Engineer: The target is Armadillo repeat-containing protein 2 from Mytilus galloprovincialis, possibly just one domain of it: MMITMLDSGNREVVYIACGVLINFMVDDENRSVLKKDGGIAKLIEVLRDFAKTDWELASMVCQILWNYSVKITSTNSCFGEQESKDLNDVLLELLDRECAFEDLDEEDEEMKHFFHDTWSEDFCPVATQLLQRMESYSSDLEPIESPSES

The starting design is a 69-residue minibinder: SDELREAIKELIPAVEEALEEKAGSGNDELIDALQEIRAAMKEAIESDLSDEEKFRELRDFLRRHKLLQ

Computed backbone of the complex, before any changes:
């Protein structure tokens, strides 16, 4: 499994591994192995480590998790209980423009535009879709009929 | 760099193993995607391009060959 490559401090290595993982996740057996081997937590670490410096890579992590969760029935069951909380928190933080750019130390106007453009064009769409999917299946409660106080 | 080249060398066997494992599965889209990825990685290893150019070409290839559910 390619999870050990996600531990690399080399962004290019992580990028290539993520590109392969996106395609691997269309297979049921590969999705099961990713979860078993702690891959969800590792992908969340990749977001924390690299997203603010490479929004395309952050979008690829979201695409891995999107493919991974295609048969989701419960967010906690799909991602893991702790991982669901961590993923939700990191996505909300990274989708907040103020948080996403608070650490940007870039003086070149063209590079500043690049970071803002990749955030808005590459990351936000898939991250928003993933978060919406997670929220749609995040109920830990039994199905509840109408708000008639039942 | 040397880390990128070594990573690609480790990924090629992993992709080849996945291809053998899925060879009768009927998931033709995955098999085709993995075959193309394997070819791109082998071409990157065999090329005379700089490591930076190899990464750029492989990145551009991976951008175009994403199966999304």
């Amino acid at each position: 499994m390619m999870i050990t490559m996600l531990d690399s401090g080399n962004r290019e290595v992580v990028y290539i591994a993520c590109g392969v993982l996106i395609n691997f996740m269309v297979d049921d057996e590969n999705r099961s192995v990713l979860k078993k081997d702690g891959g969800i937590a590792k992908l969340i670490e990749v977001l924390r480590d690299f997203a603010k410096t490479d929004w395309e890579l952050a979008s690829m992590v979201c695409q891995i998790l999107w493919n991974y969760s295609v048969k989701i029935t419960s967010t906690n069951s799909c991602f893991g209980e702790q991982e669901s909380k961590d993923l939700n928190d990191v996505l909300l933080e990274l989708l907040d423009r103020e948080c996403a750019f608070e650490d940007l130390d870039e003086e070149d106007e063209e590079m500043k535009h690049f970071f803002h453009d990749t955030w808005s064009e590459d990351f936000c769409p898939v991250a928003t879709q993933l978060l919406q999917r997670m929220e749609s299946y995040s109920s830990d409660l039994e199905p509840i009929e109408s708000p008639s106080e039942s | 760099s040397d880390e990128l080249r070594e990573a690609i060398k480790e990924l090629i066997p992993a992709v080849e193993e996945a291809l053998e494992e899925k060879a009768g599965s009927g998931n033709d889209e995955l098999i085709d995607a993995l075959q193309e990825i394997r070819a791109a990685m082998k071409e990157a290893i065999e090329s005379d391009l700089s490591d930076e150019e190899k990464f750029r070409e492989l990145r551009d290839f991976l951008r175009r060959h994403k199966l999304l559910q």

Where do they meet?

Analyst: On a mostly helical surface of the target. The binder's first two helices cover target Met2, Met5, Val13, Ile16 and Phe24, its third lies along Tyr15 and Ile16, and its tail reaches Asn23, Gln63 and Asn67. Binder Lys22 forms salt bridges with target Asp27 and Glu29, and binder Arg63 with target Glu56. All structures and binding effects here are computed, not measured in a laboratory.

Engineer: What does Arg59Glu do in the third helix?

Analyst: It ranks far lower than the start. Both side chains rest against target Tyr15, but glutamate puts a negative charge near target Glu12. Repulsion is the likely cost.

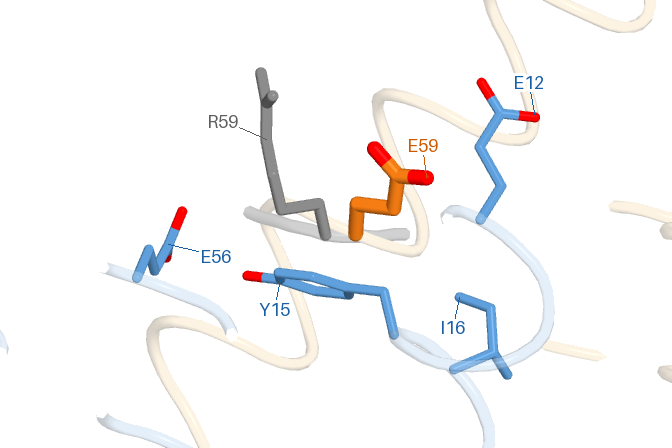
Arg59Glu beside target Glu12, Tyr15, Ile16 and Glu56, with the old side chain gray, the new one orange and target residues blue. These views use one predicted model apiece and draw its polar contacts as dashes; some don't hold up in repeat predictions, and the text doesn't count them.

Engineer: And Leu4His, in the first helix?

Analyst: The predicted effect is negative. Leucine lies against target Glu12 and Ile16, and histidine trades those contacts for a hydrogen bond to target Asn10. That exposed bond probably does not repay the lost packing.

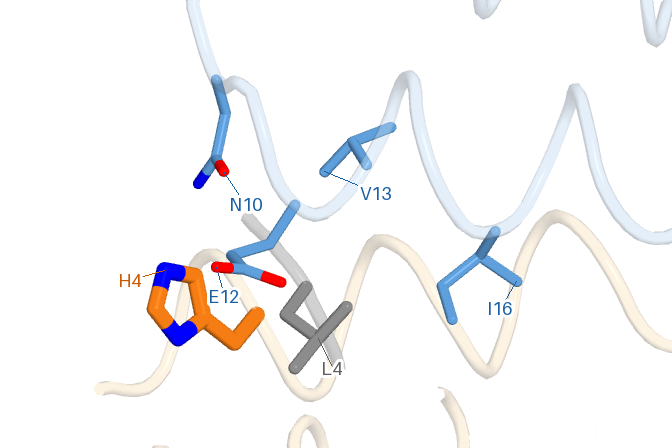
Leu4His with target Asn10, Glu12, Val13 and Ile16.

Engineer: How does Arg63Glu fare in the third helix?

Analyst: The modelled interaction gets much weaker. The salt bridge to target Glu56 gives way to two acids side by side, which presumably repel. Binder Arg59 now pairs with Glu56, without rescuing the variant.

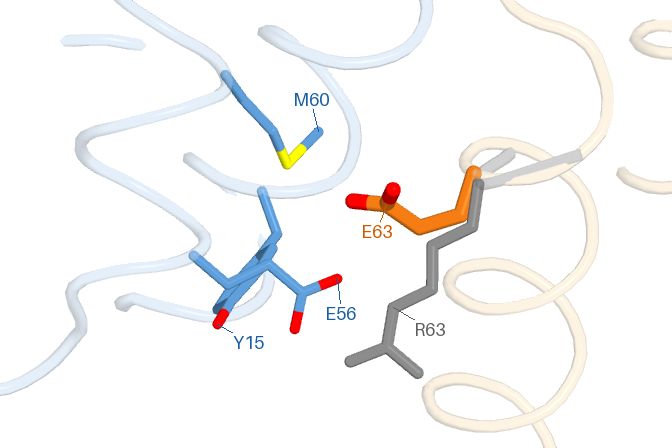
Arg63Glu with target Tyr15, Glu56 and Met60.

Engineer: What about Val15Phe, in the first helix?

Analyst: It ranks far worse. Valine only grazes target Val20, while phenylalanine presses against both Val20 and Phe24. However, binder Leu11 loses its contact with target Ile16, so the ring may be too bulky to let the helix settle.

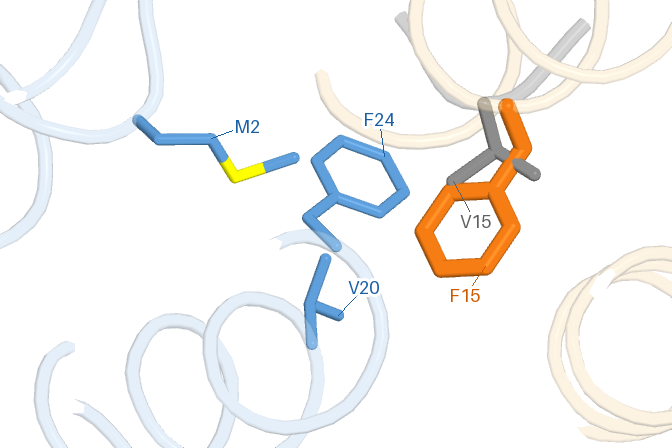
Val15Phe with target Met2, Val20 and Phe24.

Engineer: What happens with Gln69Arg, at the tip of the tail?

Analyst: The ranking hardly moves, so the start remains the best design so far. Arginine loses some packing against target Asn67 but keeps the backbone hydrogen bond to it, along with contacts to target Val26 and Val70. A backbone bond can survive a change of side chain, which may explain the tolerance.

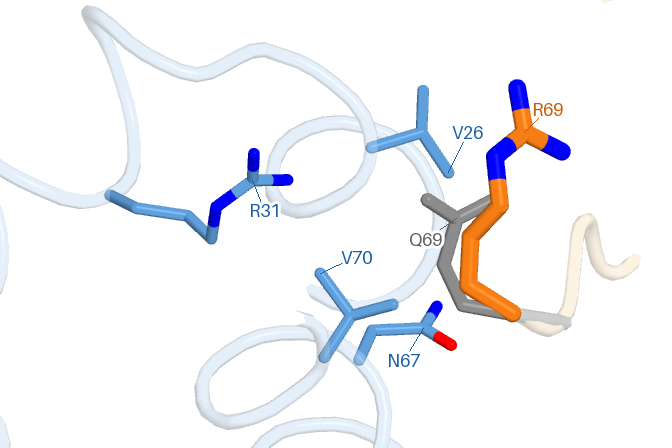
Gln69Arg with target Val26, Arg31, Asn67 and Val70.

Engineer: And Glu10Tyr/Ile37Val, across the first two helices?

Analyst: The pair is predicted to weaken binding. Tyrosine keeps glutamate's contact with target Met5, adds one with Met1 and hydrogen-bonds to the Met1 backbone. In the second helix, isoleucine sits against target Asn23, which the shorter valine only brushes. That loss could outweigh the gains, but the two effects cannot be separated.

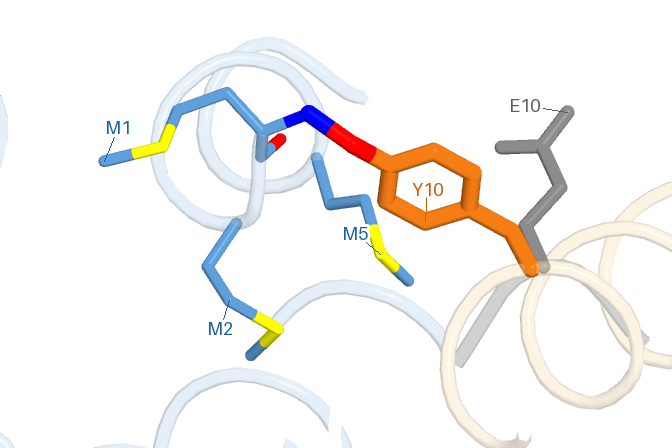
Glu10Tyr with target Met1, Met2 and Met5.

Engineer: What does Arg63Gln do?

Analyst: It ranks about level with the start. Glutamine cannot form the salt bridge, but it stays against target Glu56 and hydrogen-bonds to both Glu56 and Tyr15. A neutral polar residue seems sufficient, so glutamate's penalty here looks more like repulsion than the loss of a positive charge.

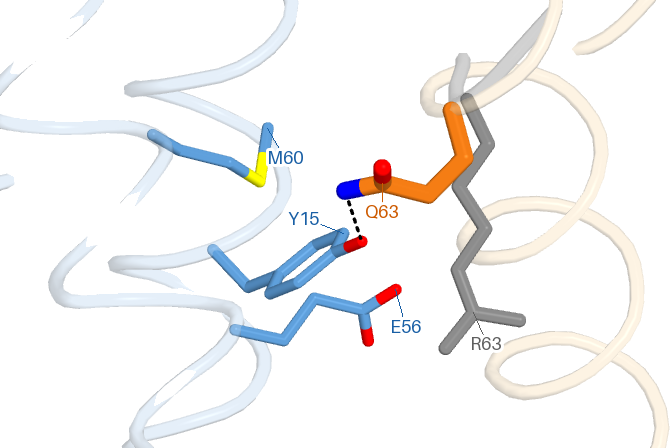
Arg63Gln with target Tyr15, Glu56 and Met60.

Engineer: How about Glu3Lys/Leu11Lys, both in the first helix?

Analyst: The predicted effect is strongly negative. Glu3 only skims target Asn10 and Val13, and lysine there finds no lasting partner. Leu11 nestles among target Met2, Met5 and Ile16, of which lysine retains only Met5. A charge in that hydrophobic patch is the likelier problem, though this variant does not isolate it.

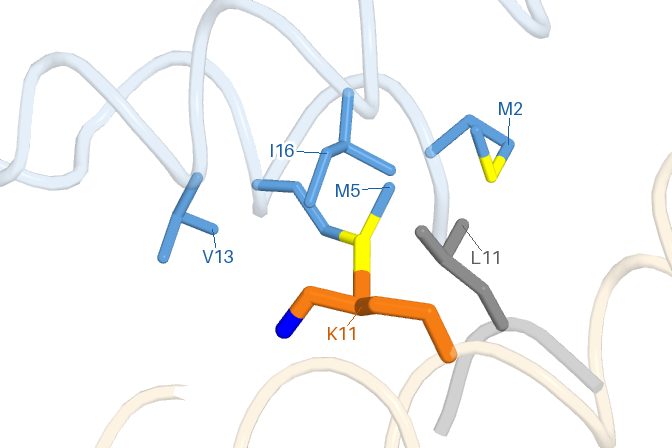
Leu11Lys with target Met2, Met5, Val13 and Ile16.

Engineer: And Lys66Phe, in the tail?

Analyst: That variant ranks much lower. Lysine lays its carbon chain against target Ile22 and Gln63 and also hydrogen-bonds to Gln63. Phenylalanine keeps only the Ile22 contact, suggesting that this spot needs a polar tip as well as a nonpolar stem.

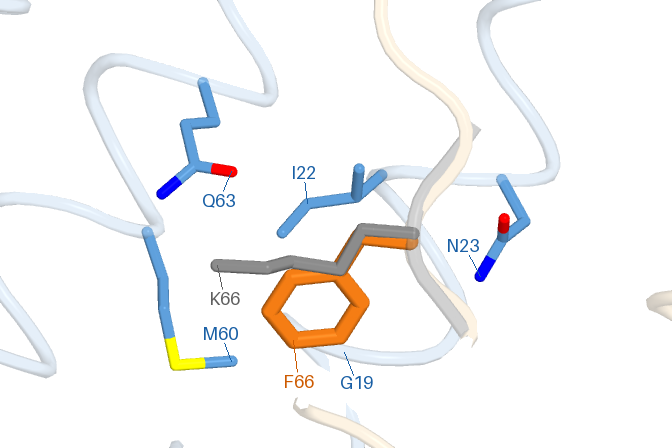
Lys66Phe with target Gly19, Ile22, Asn23, Met60 and Gln63.

Engineer: What comes of Ala7Thr/Arg63Lys?

Analyst: The modelled interaction gets weaker, and neither mutation is kept. Threonine in the first helix still touches target Val13, and lysine preserves the salt bridge to target Glu56. Binder Arg59 even gains salt bridges to target Asp54 and Glu56. The contacts do not explain the drop, nor show which mutation causes it.

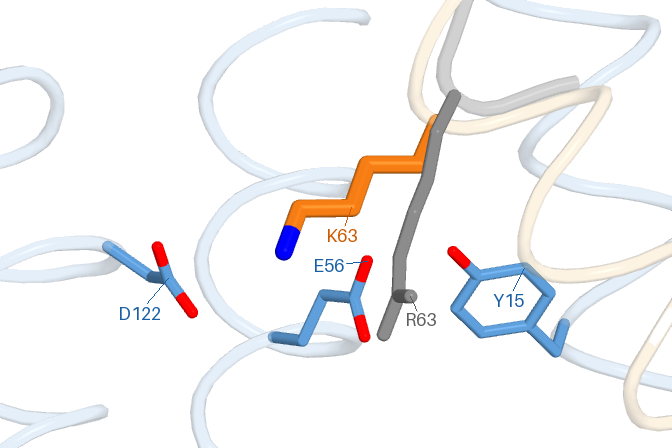
Arg63Lys with target Tyr15, Glu56 and Asp122.

Engineer: What about Leu68Ile, in the tail?

Analyst: It ranks higher and becomes the best design so far. Both residues lean on target Gln63, so the contacts offer no explanation. Isoleucine branches closer to the backbone and may steady the tail in its bound shape.

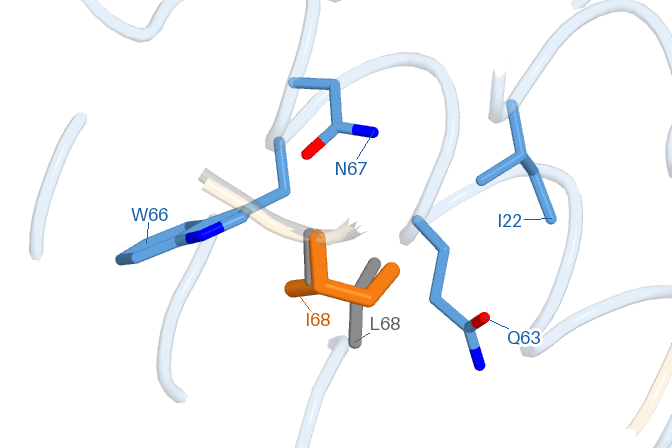
Leu68Ile with target Ile22, Gln63, Trp66 and Asn67.

Engineer: With Ile68 in place, what does Met41Leu do in the second helix?

Analyst: It is predicted to strengthen binding greatly, and it is carried forward. Neither residue makes a lasting contact with the target, and binder Glu3 and Leu4 actually lose some of theirs, so the contacts do not account for the gain. The less flexible leucine may improve the packing of the binder's own helices.

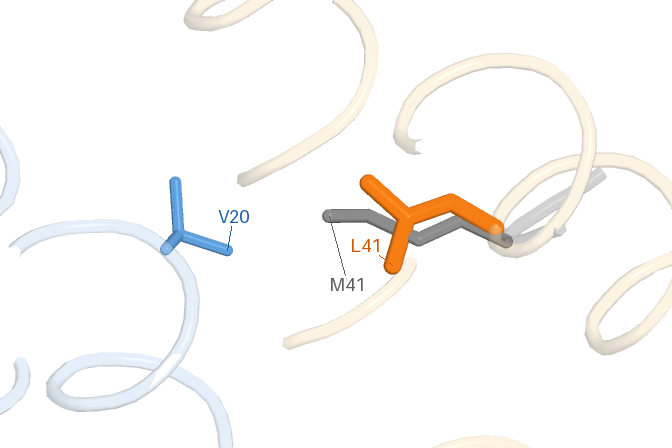
Met41Leu with target Val20.

Engineer: And Glu3Ala on that design?

Analyst: The predicted effect is negligible, and Glu3 stays. In the best design so far it hydrogen-bonds to target Asn10, whereas alanine only grazes Asn10 and Val13. That bond appears dispensable, which also fits Leu11Lys being the more harmful half of the earlier lysine pair.

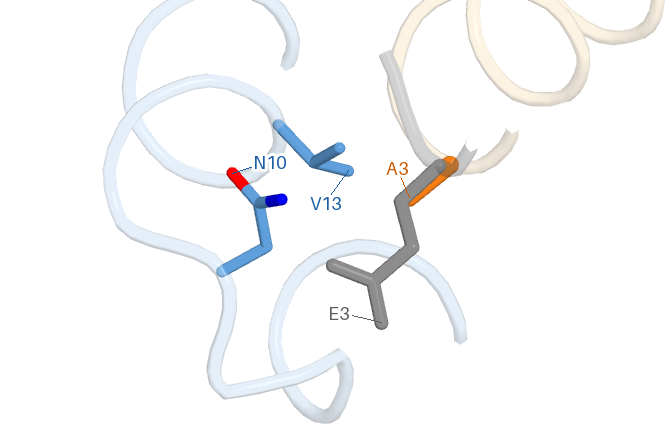
Glu3Ala with target Asn10 and Val13.

Engineer: How does Leu58Val fare in the third helix?

Analyst: It ranks far below the best design so far. Valine still reaches target Ile16, but contacts shift elsewhere: binder Ala7 leaves target Met5, and binder Gln69 loses a hydrogen bond to target Arg31. The shorter side chain may fill the space poorly and alter how the binder sits, and valine is also less suited to a helix.

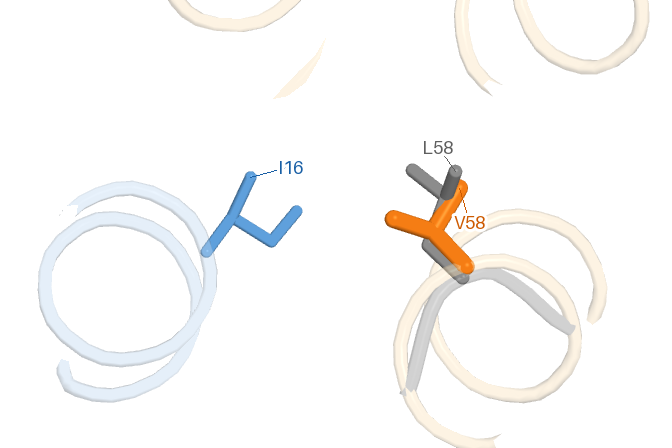
Leu58Val with target Ile16.

Engineer: What about Pro13Glu/Asn27Gln?

Analyst: Together they rank better, giving a new best design so far. In the loop after the first helix, asparagine only brushes target Val26 and Asp27, while the longer glutamine hydrogen-bonds to Asp27. Binder position 13 has no lasting target contact either way, but removing proline may regularize the first helix, where Leu11 gains contacts with target Ile16, Ala17 and Val20. Either mutation, or both, could be responsible.

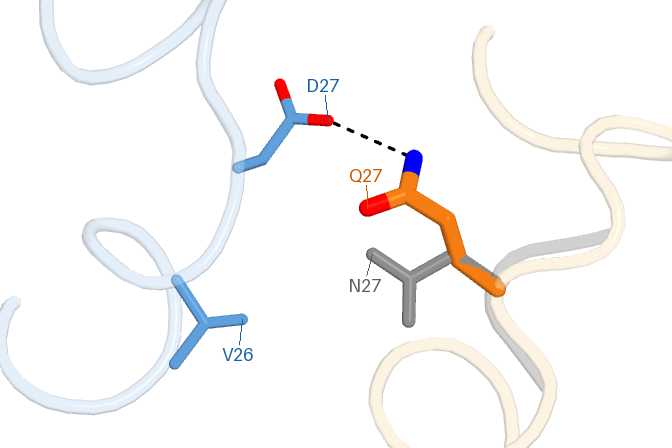
Asn27Gln with target Val26 and Asp27.

Engineer: And Ile68Val on top of those?

Analyst: The ranking is essentially unchanged, so Ile68 stays. Valine loses the contact with target Gln63 and only skims Trp66 and Asn67, while binder Leu67 gains packing against target Asn23. Valine shares isoleucine's early branching, which may matter more here than reaching Gln63.

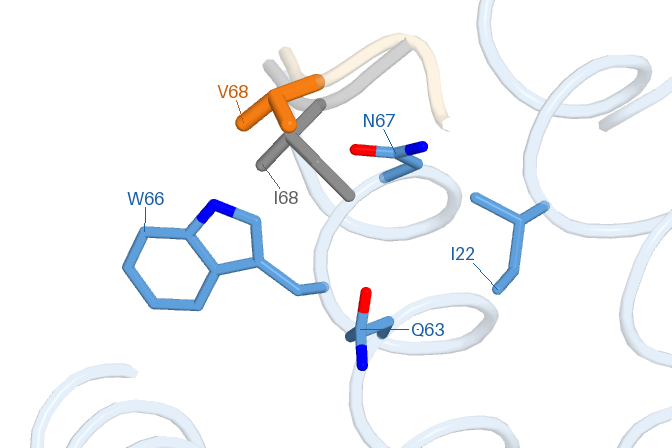
Ile68Val with target Ile22, Gln63, Trp66 and Asn67.

Engineer: Which design comes out best overall?

Analyst: The one carrying Pro13Glu/Asn27Gln/Met41Leu/Leu68Ile. It ranks far higher than the start, and its interface is predicted with confidence. Its sequence is: SDELREAIKELIEAVEEALEEKAGSGQDELIDALQEIRAALKEAIESDLSDEEKFRELRDFLRRHKLIQ

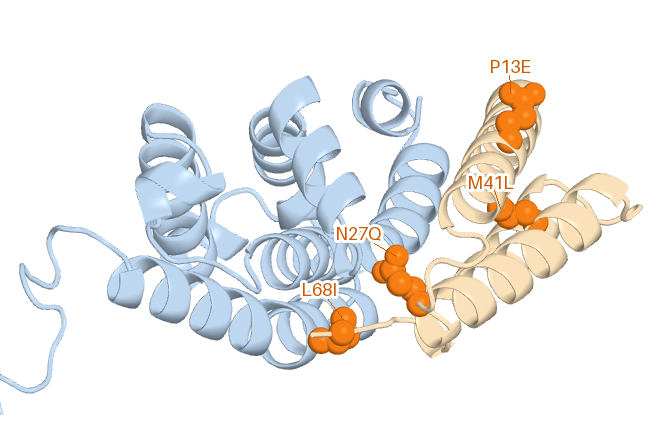
The final complex, with the target pale blue, the binder pale orange and the side chains that differ from the start as orange spheres.

Engineer: So what does this target want from a binder?

Analyst: The predictions favor well-fitted hydrophobic side chains over target Met2, Met5, Ile16, Val20 and Phe24. Binder Leu11, Phe55, Leu58 and Leu62 surround Ile16, while Val15, Ala18 and Leu34 cover Phe24. Size appears to matter, with leucine preferred to valine at binder position 58 and valine to phenylalanine at 15. Leucine also ranks above histidine at 4.

Near the target's acids, they favor positive or neutral polar partners: binder Arg59, arginine or glutamine at 63, and, in the best design, Lys22 and Gln27 beside target Asp27. The binder's tail holds target Asn23 and Asn67 through backbone hydrogen bonds, and does best with Lys66 reaching target Gln63 and isoleucine or valine at 68. Away from direct contact, leucine is favored at binder position 41.

They disfavor glutamate at binder positions 59 and 63, phenylalanine at 66 and probably a charge at 11. Extra contacts are no guarantee of stronger predicted binding, especially when existing packing is lost to make them.